Q: A tryptophan on one of the target's helices lies against the binder we start from, a 70-residue minibinder. The target is a bacterial cyclic nucleotide-binding domain-containing protein.

Target sequence: MRGAPVKALQRVPLFADLTKREVQQIARLFKERRFSSGETVIKEGSGGAAFFVIESGEATVFIRGKKHTTLKPDDYFGEIALIDEGTRMATITATSALVCYGLTFWDFRPLVEANGVIGWKLLQRMAKMLRDTRKE

Starting binder: QKKVSEKSLKKLAKLLKEKLNKTDSEADNIVSMIKENGFDNKQAYSYMSEYFLIEGPDGKSTEELKEIFQ

Co-folded model of the target and the binder:
């Protein structure tokens, strides 16, 4: 099992303050998963367990049934599931054959708990992202 | 909307151990999260379907999840 591409993960805002080596540790936890065109990958209002990064293909984001944006290779979705057990805020539907790398909260949490430096960096990043949201 | 029953949670714990080789502790932690967050059957099914999609050897959800969370 190859794991997710490190360069794609380095572009994920949640991981922005992590070193390449720390990102490599996370990357090895990802598993490749495939979806057919038309298949719903995550559904708004449902519980969500996994974070996904797109390797190939396209997916469309729907919010309250309305198309919001299109996701392409190296885009990601569902990252809040790595930290929070809340419900999905959007529906993601594959609009082609889609290959993703997926990571569950239950694989991510032990890594973070074992590495307090990663945990602290994630907290600082979340605070920055929250502050940036308020400036809008 | 109907909260997940204790019977369903027990079946889920068994499935996690048998299909995904989770320890008692690992299975109990997942079951506790579902219970503490107050998931209804639909939410629990969706959550666990994603979990089995990633963690399962076949990369697929299982029909047993549908039976547990009807």
């Amino acid at each position: 099992m190859r794991g997710a591409p490190v360069k794609a993960l380095q572009r994920v805002p949640l991981f922005a303050d992590l070193t390449k080596r720390e990102v490599q540790q996370i990357a090895r936890l990802f598993k490749e998963r495939r979806f057919s065109s038309g298949e719903t990958v995550i559904k708004e209002g449902s519980g969500g367990a996994a974070f996904f990064v797109i390797e190939s293909g396209e997916a469309t984001v729907f919010i309250r049934g309305k198309k919001h944006t299109t996701l392409k290779p190296d885009d990601y979705f569902g990252e809040i599931a790595l930290i929070d057990e809340g419900t999905r805020m959007a529906t993601i539907t594959a609009t082609s054959a889609l290959v993703c790398y997926g990571l569950t909260f239950w694989d991510f949490r032990p890594l973070v708990e074992a590495n307090g430096v990663i945990g602290w960096k994630l907290l600082q990043r979340m605070a920055k992202m929250l502050r940036d949201t308020r400036k809008e | 909307q109907k909260k997940v029953s204790e019977k369903s949670l027990k079946k889920l714990a068994k499935l996690l151990k048998e299909k995904l080789n989770k320890t008692d502790s690992e299975a109990d932690n997942i079951v506790s999260m579902i219970k503490e967050n107050g998931f209804d059957n639909k939410q629990a099914y969706s959550y666990m379907s994603e979990y089995f999609l990633i963690e399962g050897p076949d990369g697929k959800s299982t029909e047993e999840l549908k039976e547990i969370f009807q």

How do they meet?

A: All structures and outcomes here come from computation, not experiment. That tryptophan, target W106, touches N29, I30 and M33 on the binder's second helix, and Y47 and Y51 on its third. Also on the third, E50 reaches a target loop, L53 and I54 rest on target strands, and E55 pairs with target K31. Each mutant is built on the parent sequence, the best design so far, and only an improved mutant passes on its swaps.

Q: Take Y to N at position 51 with E to D at position 55. Is predicted binding tighter, looser or the same?

A: Far looser, with no reliable placement on the target. Binder Y51 covered target T104 and W106, while E55 reached target K31 and T104. Shorter side chains may fall short of these partners, though either swap could be responsible.

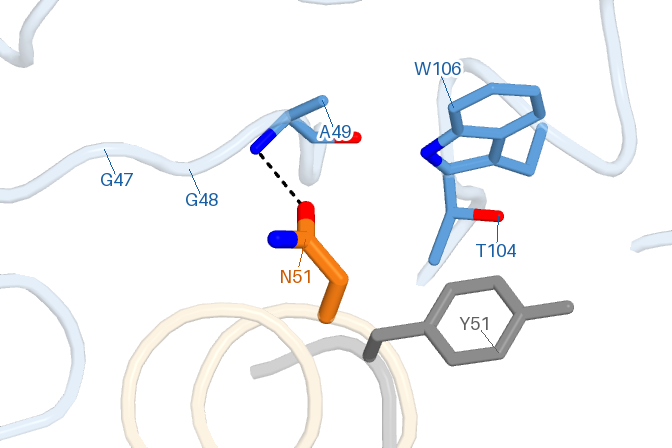
Y to N at position 51, old side chain gray and new orange, with target residues including T104 and W106 in blue. Here and below, any dashes link polar atoms that lie close in one sampled model; the text follows the consensus of the predictions, so the two can differ.

Q: For S to K at position 49 with I to V at position 54, is the expected effect on affinity positive, negative or null?

A: Positive, and both join the parent sequence. Binder position 49 has no steady contact either way, and the smaller V54 still rests on target F52, G102 and T104. Binder L53 gains target V41, while binder S46 loses a hydrogen bond. These contacts don't clearly explain the gain.

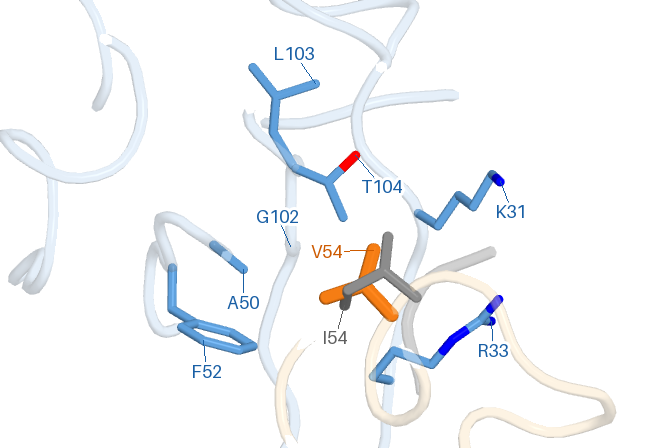
I to V at position 54, beside target F52, G102 and T104.

Q: Would N to L at position 37 with L to K at position 53 improve predicted binding?

A: No, it is a large setback, and the binder's position becomes uncertain. Binder N37 only grazed target E85, but L53 lay against target F35 and V41. A charge on that hydrophobic patch is the likelier culprit.

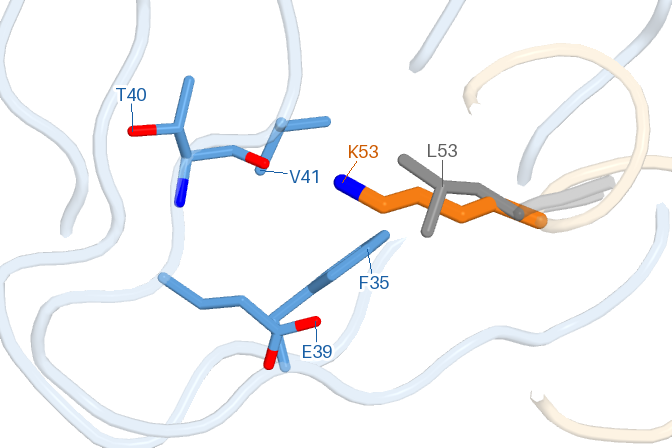
L to K at position 53, overlaid on the parent's pose near target F35 and V41.

Q: Is I to A at position 30 with N to D at position 37 predicted to be better, worse or a tie?

A: Far worse, with no dependable complex. Alanine removes most of the side chain that touched target W106, and aspartate could repel target E85. Either might account for it.

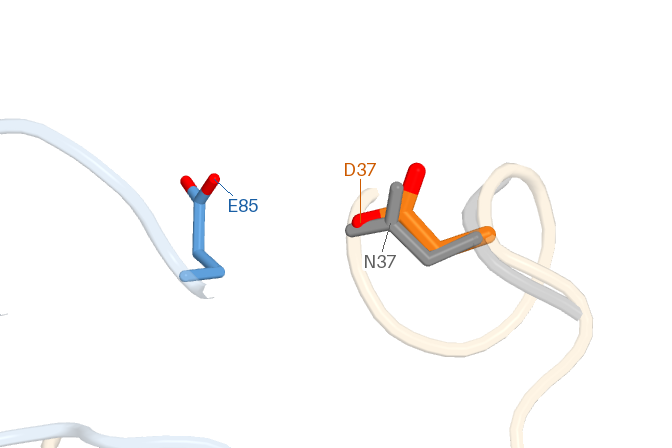
N to D at position 37, overlaid on the parent's pose near target E85.

Q: What is the verdict on modelled binding for E to Y at position 55 with D to V at position 58?

A: Looser. Binder Y55 gives up the salt bridge to target K31 and hydrogen-bonds to target D107 and the L29 backbone, while loop position 58 stays peripheral. The binder shifts, and its N29 and Y47 lose interactions with target W106, perhaps outweighing the new contacts.

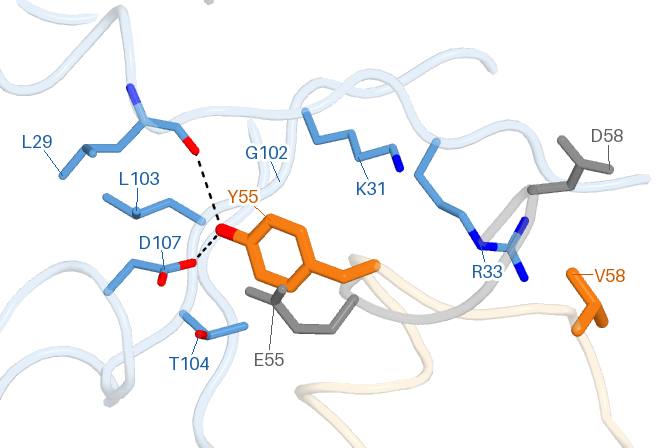
E to Y at position 55 and D to V at position 58, near target L29, K31, R33 and D107.

Q: What effect on affinity is expected from I to A at position 30 with M to F at position 33?

A: A strongly negative one, and no convincing complex forms. Both original side chains touched target W106. A rigid ring at one position apparently cannot make up for lost bulk at the other, and may itself fit poorly.

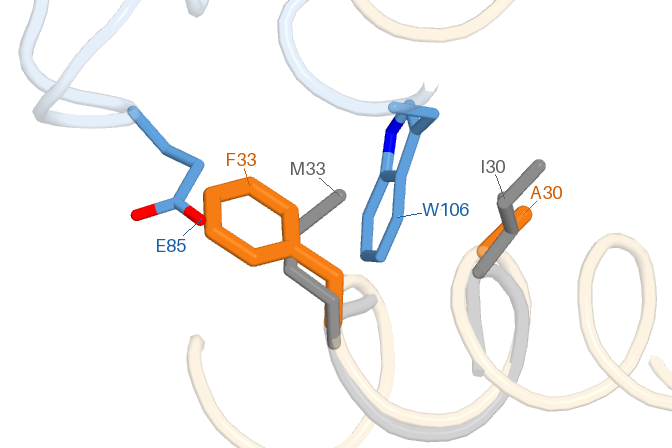
M to F at position 33 and I to A at position 30, overlaid on the parent's pose near target E85 and W106.

Q: Would Y to F at position 47 with Y to N at position 51 be a predicted improvement?

A: No, a major setback, without a trustworthy placement. Phenylalanine lacks the hydroxyl of binder Y47, which hydrogen-bonded to target W106. But N51 has already appeared in a poor mutant, so losing the ring there may be enough.

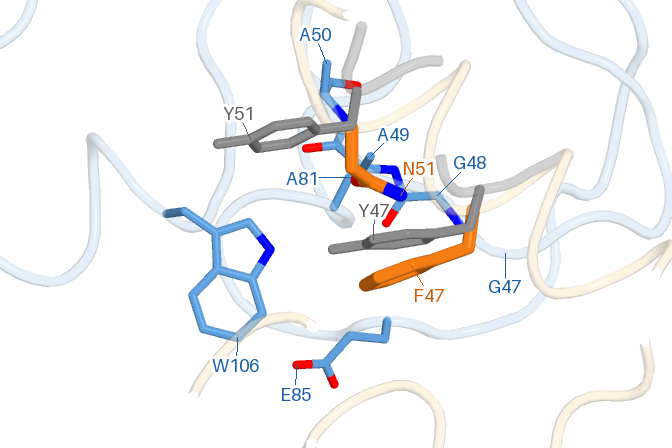
Y to F at position 47 and Y to N at position 51, overlaid on the parent's pose near target G48, A49 and W106.

Q: How do the predictions rate Y to M at position 47 alone: better, worse or tied?

A: Far better, so it enters the parent sequence. Tyrosine lay along the target loop from G47 to A49. Methionine keeps target A49, rests against F105 and W106, and hydrogen-bonds to W106 through its backbone. Binder M33 also trades target E85 for R109 and P110. A flexible hydrophobic chain seems to fit the aromatic pair better than a stiff ring.

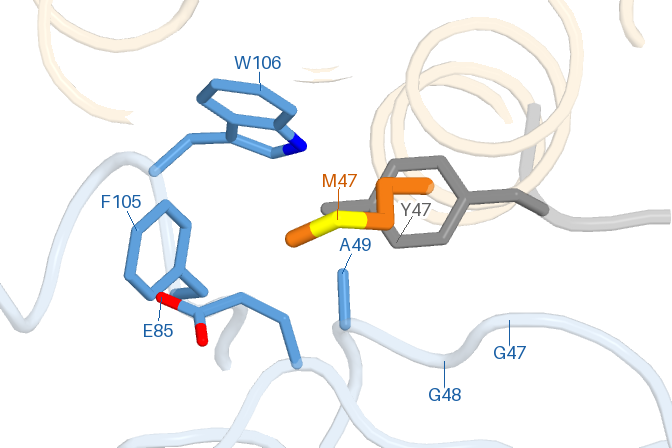
Y to M at position 47, with target A49, F105 and W106.

Q: With E to K at position 26 and I to V at position 34, is computed binding tighter, looser or unchanged?

A: Tighter, and both are kept. Binder E26 had no steady partner, whereas K26 forms a salt bridge with target D107 and a hydrogen bond to the W106 backbone. Position 34 touches that tryptophan either way. The lysine is a plausible cause, though the swaps aren't separated.

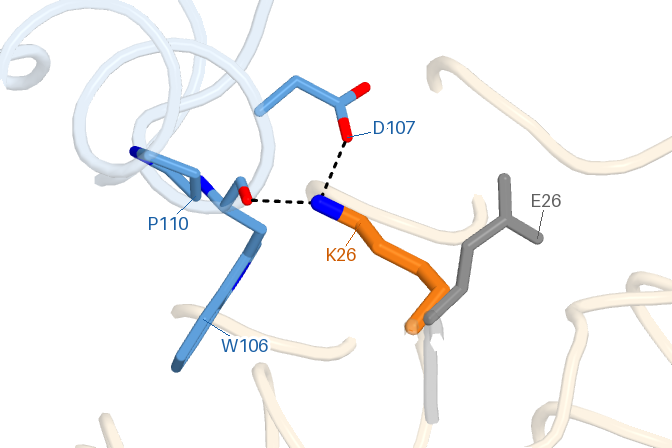
E to K at position 26, with target W106, D107 and P110.

Q: Is F to S at position 39 positive, negative or neutral for predicted affinity?

A: Strongly negative, leaving no reliable bound arrangement. From a binder loop, F39 contacted target E85, F105 and W106. A small polar serine presumably cannot cover that largely aromatic surface.

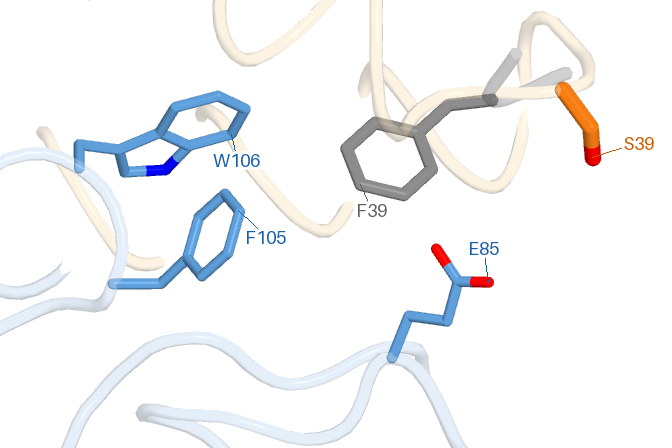
F to S at position 39, overlaid on the parent's pose near target E85, F105 and W106.

Q: Is M to V at position 33 expected to improve on the parent sequence?

A: No, it is a large step back. Methionine spanned target W106, R109 and P110; valine exchanges P110 for F105. The binder shifts, and its F39 loses target F105. The site appears to prefer a long, unbranched side chain.

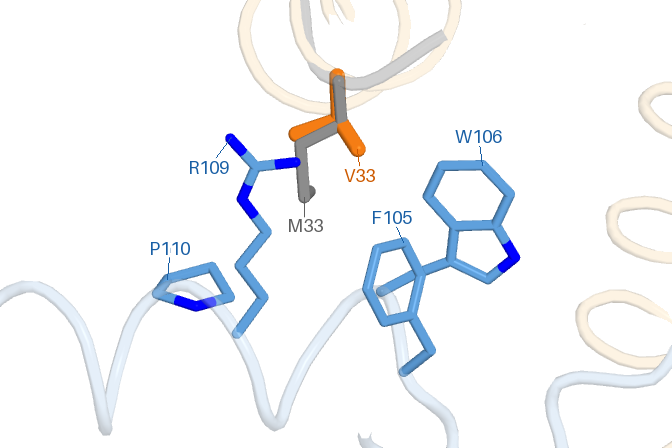
M to V at position 33, with target F105, W106, R109 and P110.

Q: Better, worse or a tie in the predictions: K to E at position 26 with M to L at position 48?

A: Far worse. Binder position 48 still touches target W106, but E26 loses the lysine's links to target D107 and W106, and binder L53 loses target F52. This supports a positive charge at 26, without clearing the leucine.

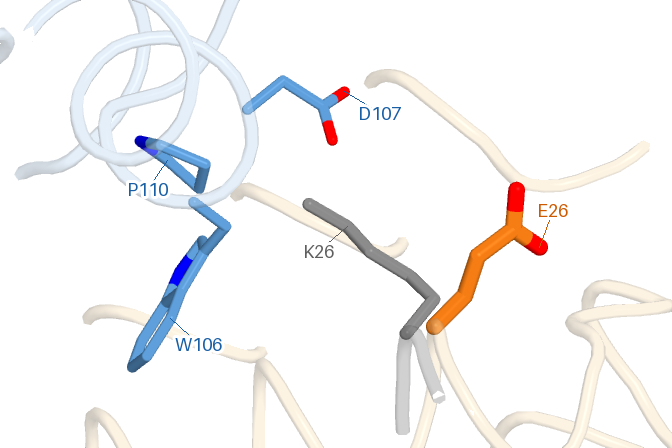
K to E at position 26, with target W106, D107 and P110.

Q: What is the verdict on predicted binding for M to F at position 47 with L to F at position 53?

A: Far looser, with the binder's placement unresolved. Binder M47 fitted against target F105 and W106, and L53 against target F35 and F52. Aromatic neighbours don't guarantee room for another ring, and either site may be crowded.

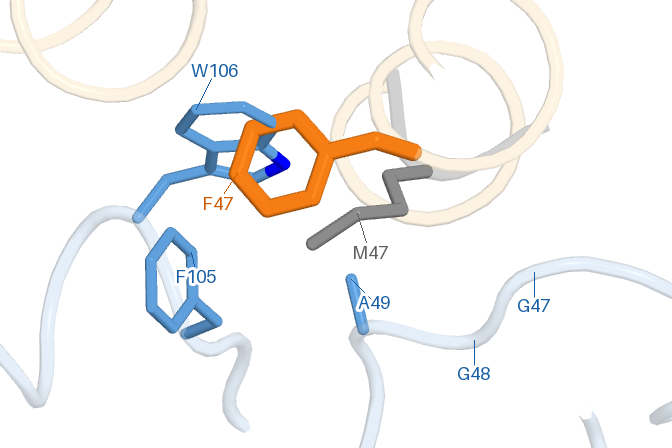
M to F at position 47, overlaid on the parent's pose near target A49, F105 and W106.

Q: What does E to N at position 50 do to computed affinity?

A: The effect is strongly negative. Binder E50 hydrogen-bonded to the backbone of target A49 and A50 and formed a salt bridge with target R88. Shorter, neutral asparagine loses those bonds and takes the target G47 backbone instead. Both reach and charge probably matter.

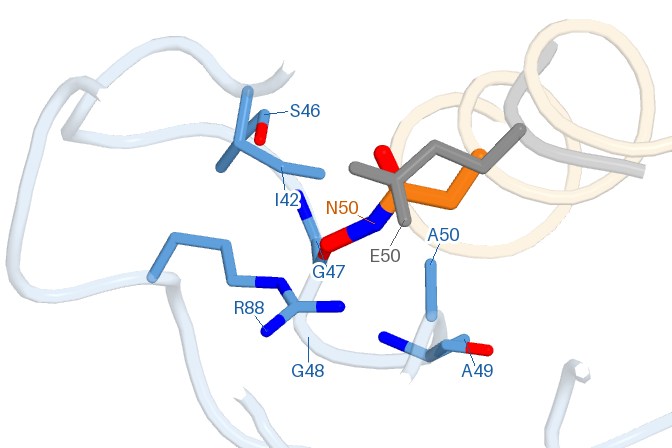
E to N at position 50, with target G47, A49, A50 and R88.

Q: Would E to Q at position 55 with P to A at position 57 improve modelled binding?

A: No, it is a lateral change, so the parent sequence stays. Binder Q55 loses the salt bridge to target K31 but also removes a negative charge near target D107, and these may cancel. Loop position 57 has no steady contact in either form.

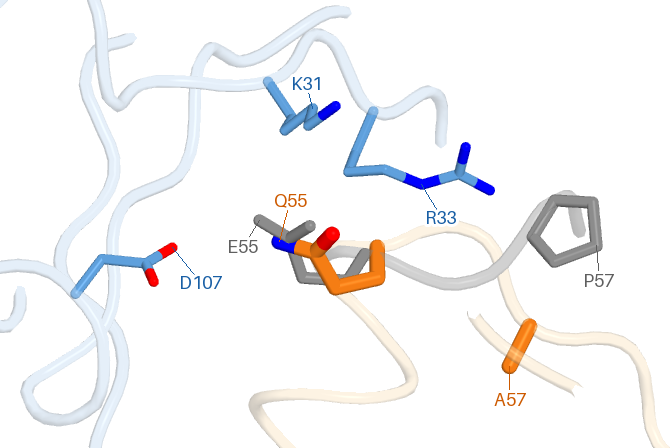
E to Q at position 55 and P to A at position 57, near target K31, R33 and D107.

Q: Is V to Q at position 54 predicted to come out better, worse or level?

A: Far worse. Glutamine gains hydrogen bonds to the backbone of target G102 and L103, but loses valine's contact with target F52 and T104. Binder K26, F39 and Q43 lose interactions too. The new bonds seem a poor trade for a compact hydrophobic fit.

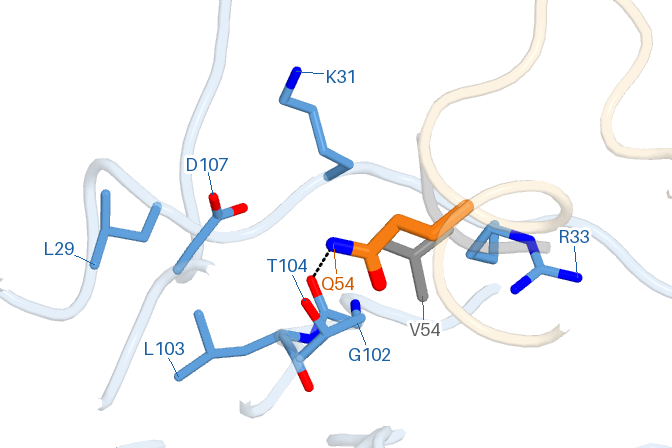
V to Q at position 54, with target K31, R33, G102, L103 and T104.

Q: For K to E at position 26 with E to K at position 50, is expected binding tighter, looser or the same?

A: Far looser, and no credible complex emerges. Each reversal could turn a salt bridge into repulsion: binder E26 against target D107, and binder K50 against target R88.

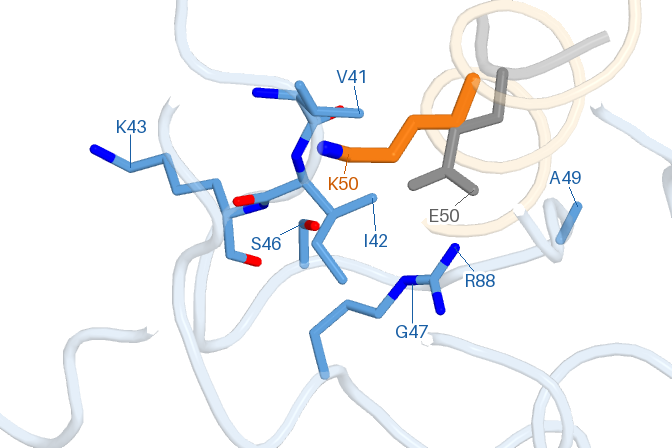
E to K at position 50, overlaid on the parent's pose near target G47, A49 and R88.

Q: Which design is best overall?

A: The one with E to K at position 26, I to V at positions 34 and 54, Y to M at position 47 and S to K at position 49. It is predicted to bind far better than the start, with a confidently modelled interface.

Final sequence: QKKVSEKSLKKLAKLLKEKLNKTDSKADNIVSMVKENGFDNKQAYSMMKEYFLVEGPDGKSTEELKEIFQ

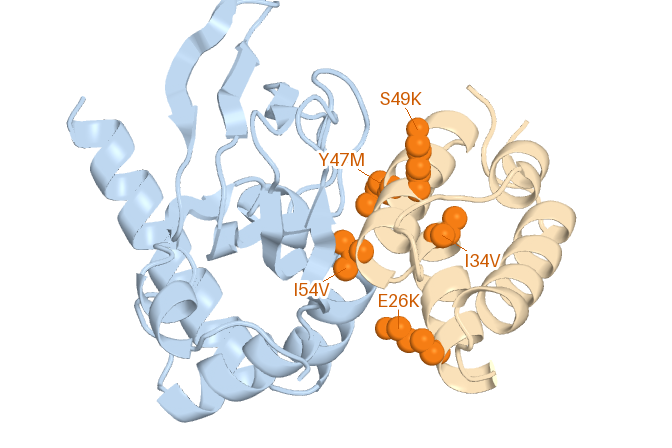
The whole final complex, target pale blue and binder pale orange, with side chains that differ from the start as orange spheres.

Q: What does this target want from a binder?

A: The predictions favor hydrophobic side chains around target W106 and F105. Single swaps support flexible methionines at binder positions 33 and 47 and phenylalanine at 39. Binder I30, V34, M48 and Y51 complete that cover, though their evidence comes from paired swaps. On the target strands, the predictions favor aliphatic residues such as binder L53 and V54.

They also favor matched charges: glutamate at binder position 50 for target R88 and the nearby backbone, and probably lysine at 26 for target D107. Binder positions 49 and 57 look tolerant, and 55 accepts glutamine. They disfavor shortening 33 or 50, placing polar residues at 39 or 54 and, less certainly, trimming 30 or 51, adding charge or bulk at 53, and reversing the charges at 26 and 50.